# Side-chain swaps in a minibinder against a Corynebacterium DUF5655 protein

The target is a DUF5655 domain-containing protein from Corynebacterium.

Target sequence: MHPTEEDLAGFFGTHDTERHLYDVFAGRTLAGFPGTRVKVHRTQISFYHPRLFAAVWLPVRAVRGRPEAYVVVTFMLDRQLDSPRIVESVEPRPGRWTHHVLVSTPQEIDDELLGWVEQARQLADHG

Starting binder: NVEEKEPLQDQGDVLLSFLKPQLGMSLKRFRKIMKEFTEKLNKGEIKNPEDVYKILMKLIEKYQ

In silico complex, binder last:
């Protein structure tokens, strides 16, 4: 299941740069992980296989030091990563670490980010 | 119903985690909100994705 153009247009509005970044990320993620279900929610676009493994967000307010236009990519692992690309990581439940990565250019949607997302997808398969 | 509660729990986990740095939320407040959110989910008070959003916004305000 994939979002309609209406769903995506409603979520991104006039944030065209962010829409492009989403399109690049989703395109590579869906090509790599057939059977991924994608759903547009009020605040995020969520990726499932079958459990939630990644999400894409628009920022809700300006944060000092962050780019003018970007999306946040979230993925969940069973461990905390140590990387300067991760702007926040939180363990909302034992053994479930959320990681947030800022994406402001298509080049940042690279093998490293997609590799982390693939690890998250593999964990989501097992429950 | 474990299958339906798991997707809503996951949605709450990632939403509050996403908001935490943007709202300047301490880890202590984050844990308190997550605990109460999970309790409400287990009691059947959160039934769909819109409830997740509404309940988390209320809890954020409550523990401000």
């Amino acid at each position: 299941m994939h979002p309609t153009e209406e769903d995506l247009a409603g979520f991104f509005g006039t944030h065209d740069t962010e829409r492009h970044l989403y399109d690049v990320f989703a395109g590579r993620t869906l090509a790599g992980f057939p059977g991924t279900r994608v759903k547009v929610h009020r605040t995020q676009i969520s990726f499932y296989h079958p459990r939630l493994f990644a999400a894409v967000w628009l920022p809700v307010r300006a944060v000092r030091g962050r780019p003018e236009a970007y999306v946040v990519v979230t993925f969940m692992l069973d461990r905390q990563l140590d990387s300067p690309r991760i702007v926040e990581s939180v363990e909302p439940r034992p053994g479930r670490w959320t990681h947030h990565v800022l994406v402001s250019t298509p080049q940042e949607i690279d093998d490293e980010l997609l590799g982390w997302v693939e690890q998250a997808r593999q964990l989501a398969d097992h429950g | 119903n474990v299958e339906e509660k798991e997707p809503l729990q996951d949605q709450g986990d990632v939403l509050l985690s996403f908001l935490k740095p943007q709202l300047g939320m301490s880890l202590k407040r984050f844990r308190k909100i997550m605990k109460e959110f999970t309790e409400k989910l287990n009691k059947g008070e959160i039934k769909n994705p819109e409830d997740v959003y509404k309940i988390l916004m209320k809890l954020i305000e409550k523990y401000q």

Every structure and binding effect described here is a computational prediction, not a measurement.

## Asp13Glu, Pro21Phe and Lys54Asn

Together, Asp13Glu, Pro21Phe and Lys54Asn are predicted to be advantageous over the starting binder. Pro21 touches only the target's Glu88, whereas Phe21 also reaches Arg66, Val72, Val87, His100 and Leu102, probably burying more nonpolar surface. The longer Glu13 adds salt bridges to target Arg93 and Arg96. Position 54 has no lasting contact either way. Individual contributions cannot be separated, and all three swaps enter the working design.

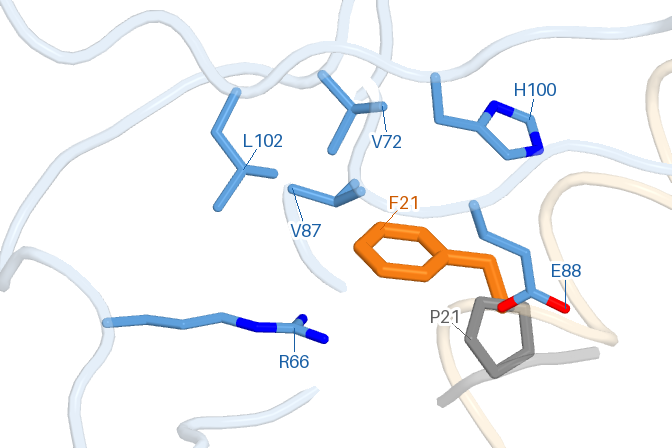
Pro21Phe, with the old side chain gray, the new one orange, and target Arg66, Val72, Val87, Glu88, His100 and Leu102 blue. Only one of the repeated predictions is pictured each time, with dashes for its possible hydrogen bonds; some don't hold up in repeat predictions, and the text doesn't count them.

## Leu27Ala and Phe30Glu

Computed binding goes down sharply with Leu27Ala and Phe30Glu. In the binder's second helix, Phe30 rests against target Val90 and Pro92, while Glu30 only grazes Val90. Ala27 loses leucine's faint contact there. Uncovering this nonpolar patch is a likely cost, and neither swap is kept.

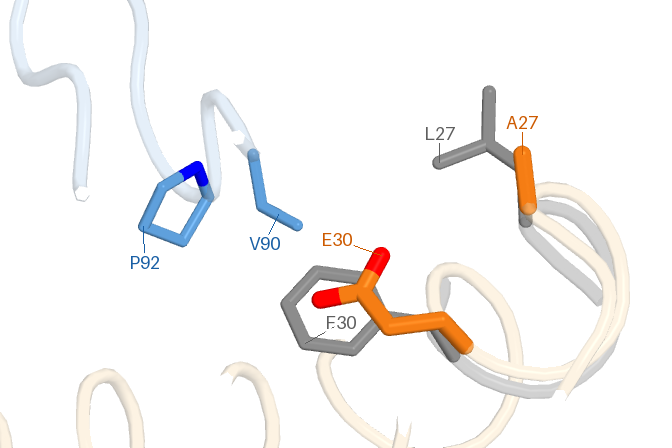
Phe30Glu and Leu27Ala beside target Val90 and Pro92.

## Glu13Phe and Val14Leu

The mutant carrying Glu13Phe and Val14Leu is predicted to be very damaging and is dropped. Phe13 still lies against target Pro92 and Arg93 but cannot form salt bridges, and the binder's Asp10 loses hold of target Arg51 and Leu52. Leu14 keeps valine's partners, which points to lost charge pairing as the larger problem.

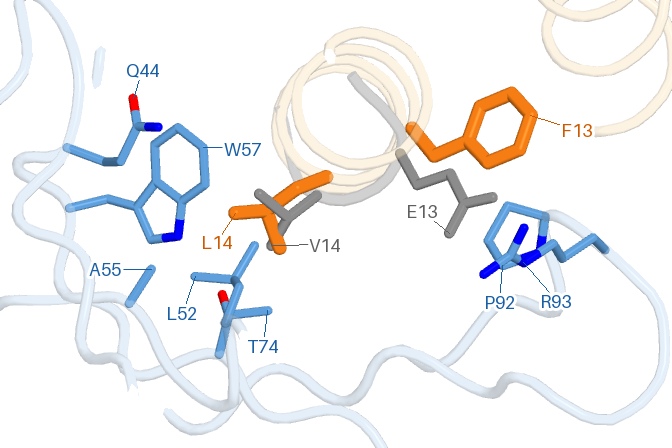
Val14Leu and Glu13Phe with target Leu52, Trp57, Thr74, Pro92 and Arg93.

## Glu13Asp, Phe18Val and Lys20His

With Glu13Asp, Phe18Val and Lys20His, computed binding goes far down. The shorter Asp13 pairs with target Arg93 but no longer Arg96. Val18 keeps target Trp57 and gains His100, but gives up Val60 and Val72. His20 makes a hydrogen bond to target Glu88 in place of a salt bridge. Any of these could contribute, and the working design stands.

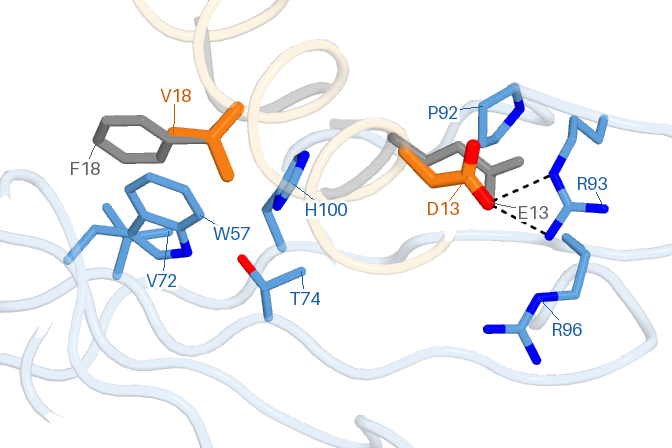
Phe18Val and Glu13Asp near target Trp57, Val72, Arg93, Arg96 and His100.

## Glu13Gln and Tyr53Phe

Pairing Glu13Gln with Tyr53Phe is predicted to be damaging, so both are discarded. Glutamine has much the same shape as glutamate, but the salt bridges to target Arg93 and Arg96 give way to a hydrogen bond with Arg96. Phe53 meets target Arg42 and Thr43 as tyrosine does, making the missing charge the likelier cause.

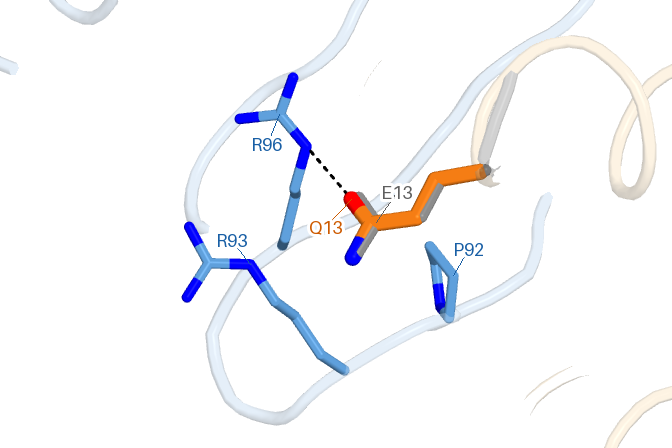
Glu13Gln with target Pro92, Arg93 and Arg96.

## Glu13Lys and Lys20Glu

Glu13Lys and Lys20Glu send computed binding down steeply, and the mutant cannot be placed reliably on the target. In the working design, which is retained, Glu13 pairs with target Arg93 and Arg96, and Lys20 with target Glu88. Reversing both charges would presumably turn attraction into repulsion.

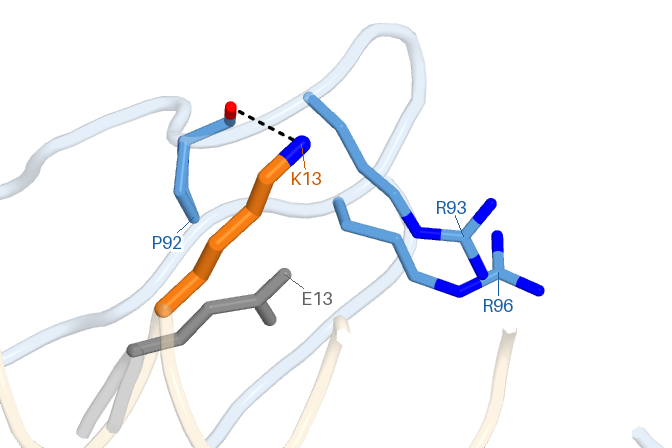
Glu13Lys shown with target Pro92, Arg93 and Arg96.

## Ser17Val, Phe21Gln and Arg31Lys

The combination of Ser17Val, Phe21Gln and Arg31Lys is predicted to be damaging and is not kept. Of the phenyl ring's target partners, Gln21 retains only Val87 and Glu88, probably leaving nonpolar surface exposed. Val17 touches target Val90, Thr98 and His100 but lacks the backbone hydrogen bond to His100. Lys31 loses a marginal contact with target Glu91.

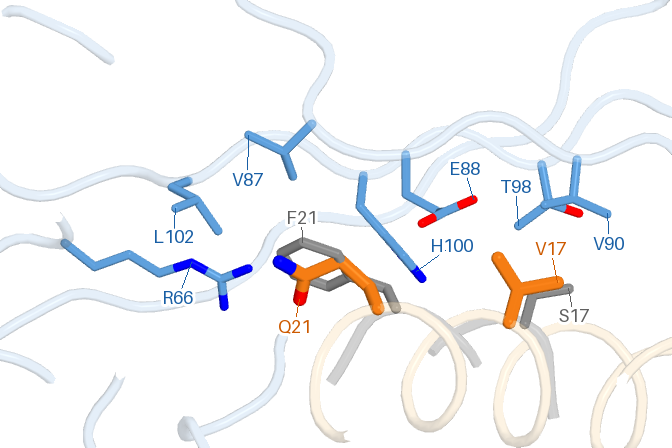
Phe21Gln and Ser17Val among target Val87, Glu88, Val90, Thr98 and His100.

## Ser17Ile and Gln22Tyr

Computed binding goes down heavily when Ser17Ile accompanies Gln22Tyr. Both side chains touch more of the target, Ile17 adding Val90 and Pro92, and Tyr22 leaning on Arg61. However, the binder's Phe18 loses target Val60, and its Phe21 loses target Val72. The added bulk may unseat the helix, though the contacts do not clearly explain so large a drop. Both swaps are left behind.

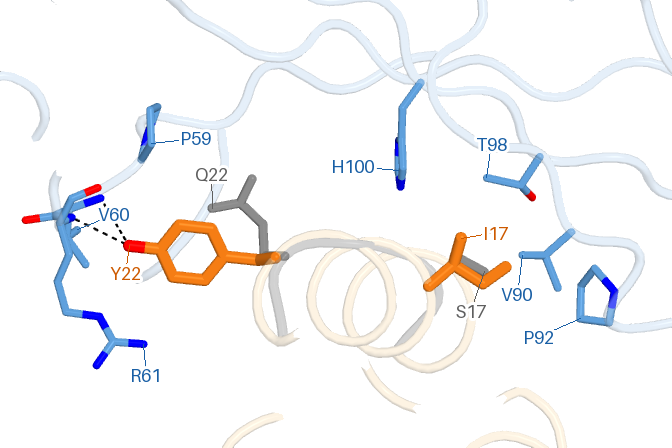
Gln22Tyr and Ser17Ile with target Val60, Arg61, Val90, Pro92 and Thr98.

## Gln11Ser, Leu23Glu and Glu50Leu

Gln11Ser, Leu23Glu and Glu50Leu are predicted to be tolerated, with little net change. Glu23 gains a salt bridge to target Arg61, while Leu50 gives one up with target Arg42, and position 11 remains peripheral. Some contacts with target Val60 and Val72 also disappear. Gains and losses may cancel, and the working design is unchanged.

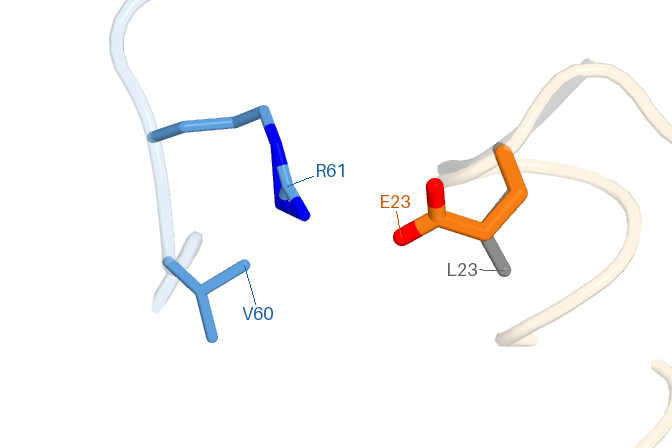
Leu23Glu beside target Val60 and Arg61.

## Asp10Leu, Leu15Asp and Phe21Asn

A mutant with Asp10Leu, Leu15Asp and Phe21Asn is predicted to be severely damaging and is set aside. No dependable bound structure emerges, so any explanation rests on the old contacts. The swaps remove an acid paired with target Arg51, Arg93 and Arg96, put a charge where leucine meets target Trp57, and replace a well-surrounded ring with a small polar group.

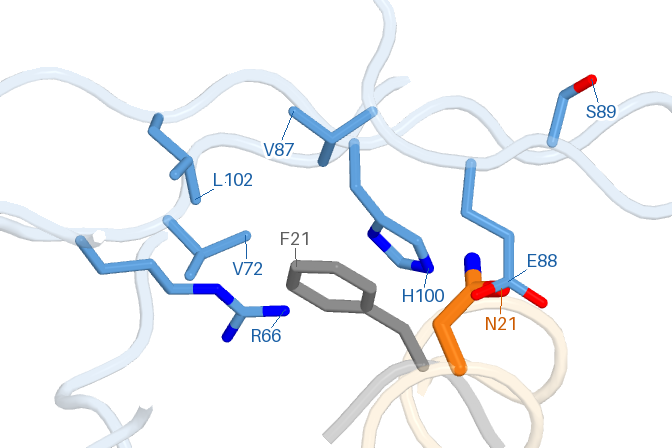
Phe21Asn, with the mutant laid onto the earlier design's pose, near target Val72, Val87, Glu88, His100 and Leu102.

## Val14Met and Tyr53Ile

Computed binding goes up with Val14Met and Tyr53Ile. Met14 keeps target Leu52, Trp57 and Thr74 and extends to Ala54 and Ala55, suggesting that a long, flexible side chain fits these strands more fully. Ile53 retains target Arg42 and Thr43. The binder's Leu15 now touches target Thr43, while its Ser17 and Asn54 gain hydrogen bonds to target Thr98 and Arg42, respectively. Either swap may contribute, and both join the working design.

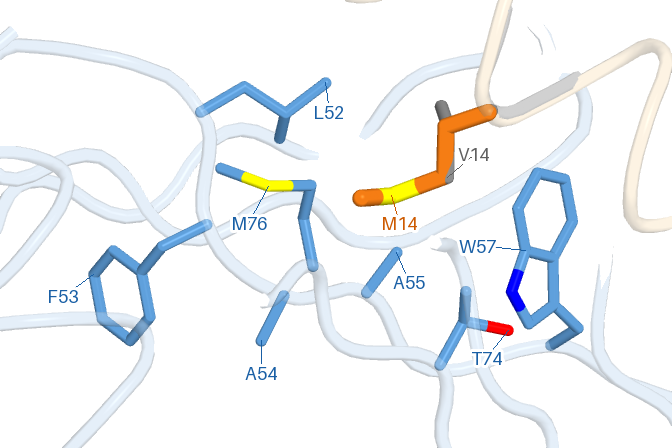
Val14Met among target Leu52, Ala54, Ala55, Trp57 and Thr74.

## Gln11His and Leu15Asn

Gln11His with Leu15Asn is predicted to be highly damaging. The binder sits differently: Asn15 has no stable partner, where leucine meets target Thr43 and Trp57, and position 11 now brushes target Pro92 instead of His41, Gln44 and Leu52. Nonpolar contact at position 15 may help orient the helix. Neither swap is carried forward.

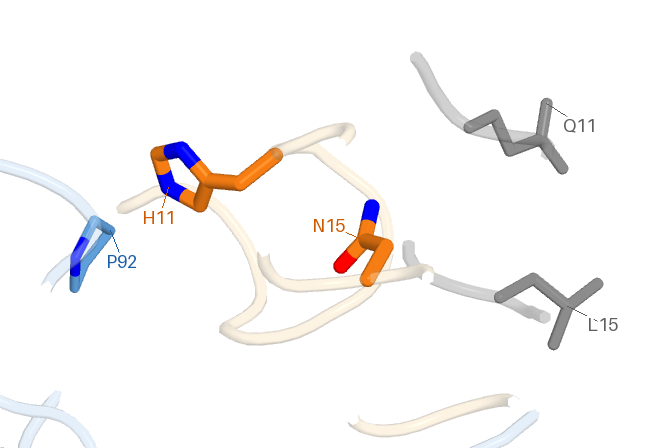
Gln11His and Leu15Asn, with the old binder laid onto the new pose and target Pro92 drawn.

## Ser17Ala, Phe21Met and Gln22Glu

Computed binding holds about level after Ser17Ala, Phe21Met and Gln22Glu, so the working design stays. Ala17 loses the hydrogen bond to target Thr98 but keeps the backbone one to His100. Met21 covers much of the ring's site, though not target Arg66 or Leu102. Glu22 adds a salt bridge to that arginine, possibly offsetting these losses.

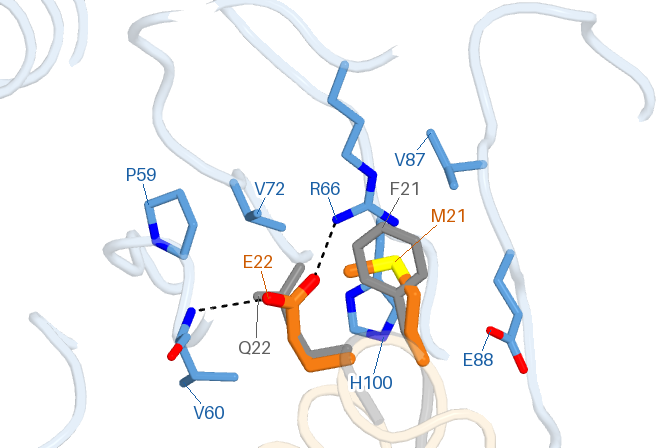
Phe21Met and Gln22Glu with target Val60, Arg66, Val72, Val87, Glu88 and His100.

## Asp10Glu and Gln22Ala

The pair Asp10Glu and Gln22Ala is predicted to be tolerated, but offers no clear gain and is not adopted. Glu10 still pairs with target Arg51 and Arg96, and the binder's Glu6 takes over the bridge to target Arg93. Ala22 remains against target Val60 and makes a backbone hydrogen bond to Arg61, so the glutamine side chain appears dispensable.

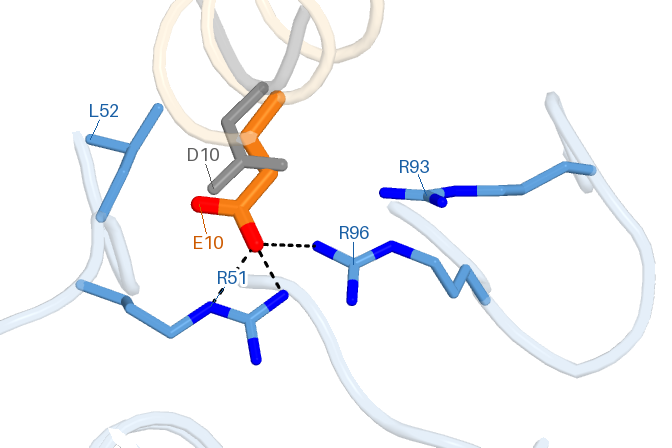
Asp10Glu with target Arg51, Leu52, Arg93 and Arg96.

## Leu15Phe, Phe21Trp and Gln22Val

Leu15Phe, Phe21Trp and Gln22Val take computed binding down, and none is kept. Phe15 has the same partners as leucine. Trp21 picks up target Arg61 and Val63 but leaves Arg66 and His100, perhaps because the larger ring cannot sit in the same place. Val22 loses the hydrogen bond to the backbone of target Val60.

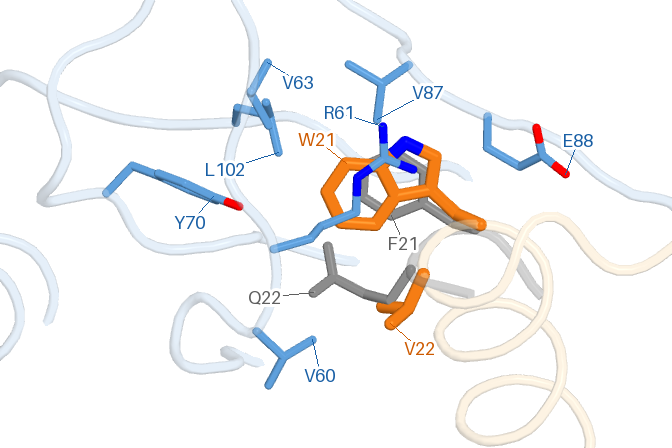
Phe21Trp and Gln22Val near target Val60, Arg61, Val63, Val87, Glu88 and Leu102.

## Phe21Met and Asn54Ala

With Phe21Met and Asn54Ala, computed binding is essentially unchanged, and the working design remains. Met21 again meets target Val72, Val87, Glu88 and His100, apparently an adequate substitute for the ring. Target Arg42 loses its hydrogen bond from binder position 54 and its salt bridge with binder Glu50, suggesting that these polar links add little.

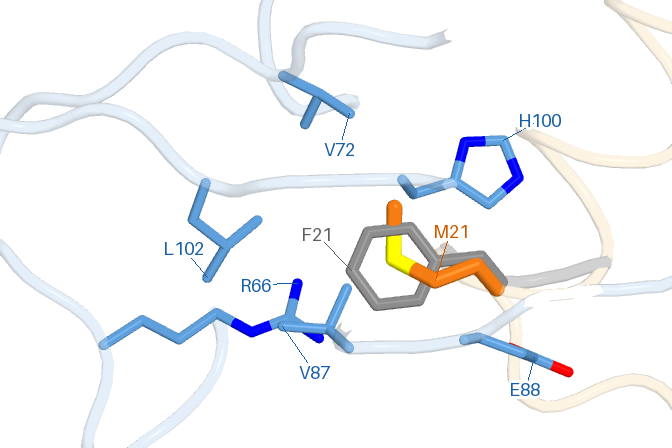
Phe21Met among target Arg66, Val72, Val87, Glu88, His100 and Leu102.

## Lys20Ala and Pro49Leu

Lys20Ala plus Pro49Leu is predicted to be strongly damaging and is rejected. Ala20 reaches neither target Glu88 nor Val90, and the binder's Asp10 and Glu13 both lose their bridges to target Arg96. Leu49 touches target His41 as proline does. The missing lysine is the more visible cause, although an effect of replacing proline cannot be excluded.

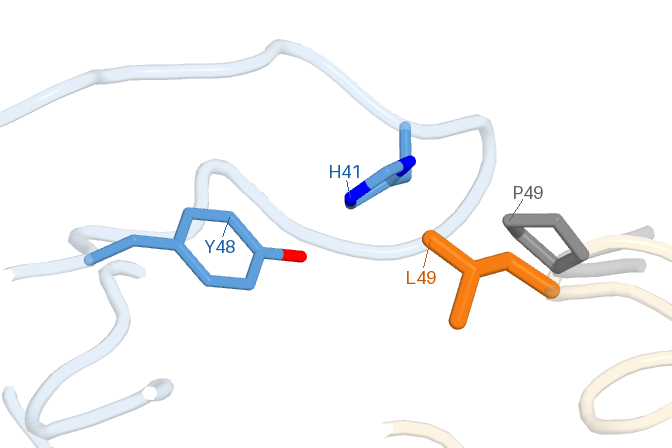
Pro49Leu beside target His41 and Tyr48.

## The design with Asp13Glu, Val14Met, Pro21Phe, Tyr53Ile and Lys54Asn

The best design overall carries these five swaps. Its computed binding is far above that of the starting binder, and its interface is modelled with confidence.

Final sequence: NVEEKEPLQDQGEMLLSFLKFQLGMSLKRFRKIMKEFTEKLNKGEIKNPEDVINILMKLIEKYQ

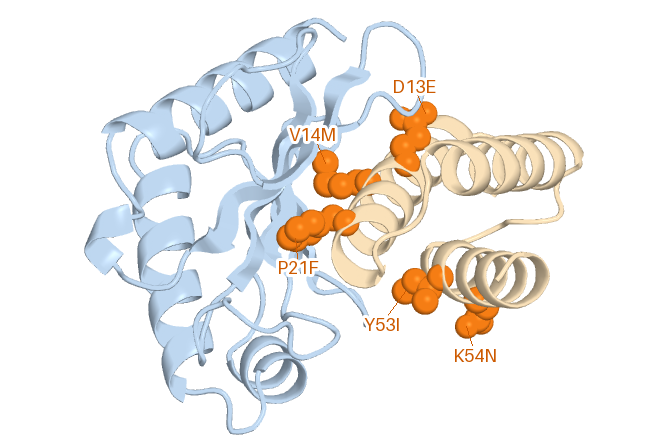
The whole final complex, with the target pale blue, the binder pale orange and side chains that differ from the start as orange spheres.

## What the predictions favor

The binder's first helix carries most of the interface. Because swaps come in groups, preferences at single positions are inferences. The predictions favor nonpolar side chains over the target's strands: Met14, Leu15 and Phe18 around target Trp57, and phenylalanine or methionine at position 21 against target Val72, Val87 and His100. From the second helix, Phe30 covers target Val90 and Pro92.

They also favor matched charges: aspartate or glutamate at binder position 10 and glutamate at 13 for the target's cluster of Arg51, Arg93 and Arg96, and lysine at 20 for target Glu88. Binder position 17 does best small, as serine or alanine. Position 22 accepts glutamine, glutamate or alanine, and the polar contacts from 50 and 54 appear optional.

The changes to avoid are those that accompany lower computed binding: neutralizing or reversing the charges at 10, 13 and 20, placing polar residues at 15, 21 or 30, shrinking Phe18, and putting valine or isoleucine at 17. Tryptophan at 21 and tyrosine at 22 also warrant caution, since a larger side chain can find new contacts without improving the prediction.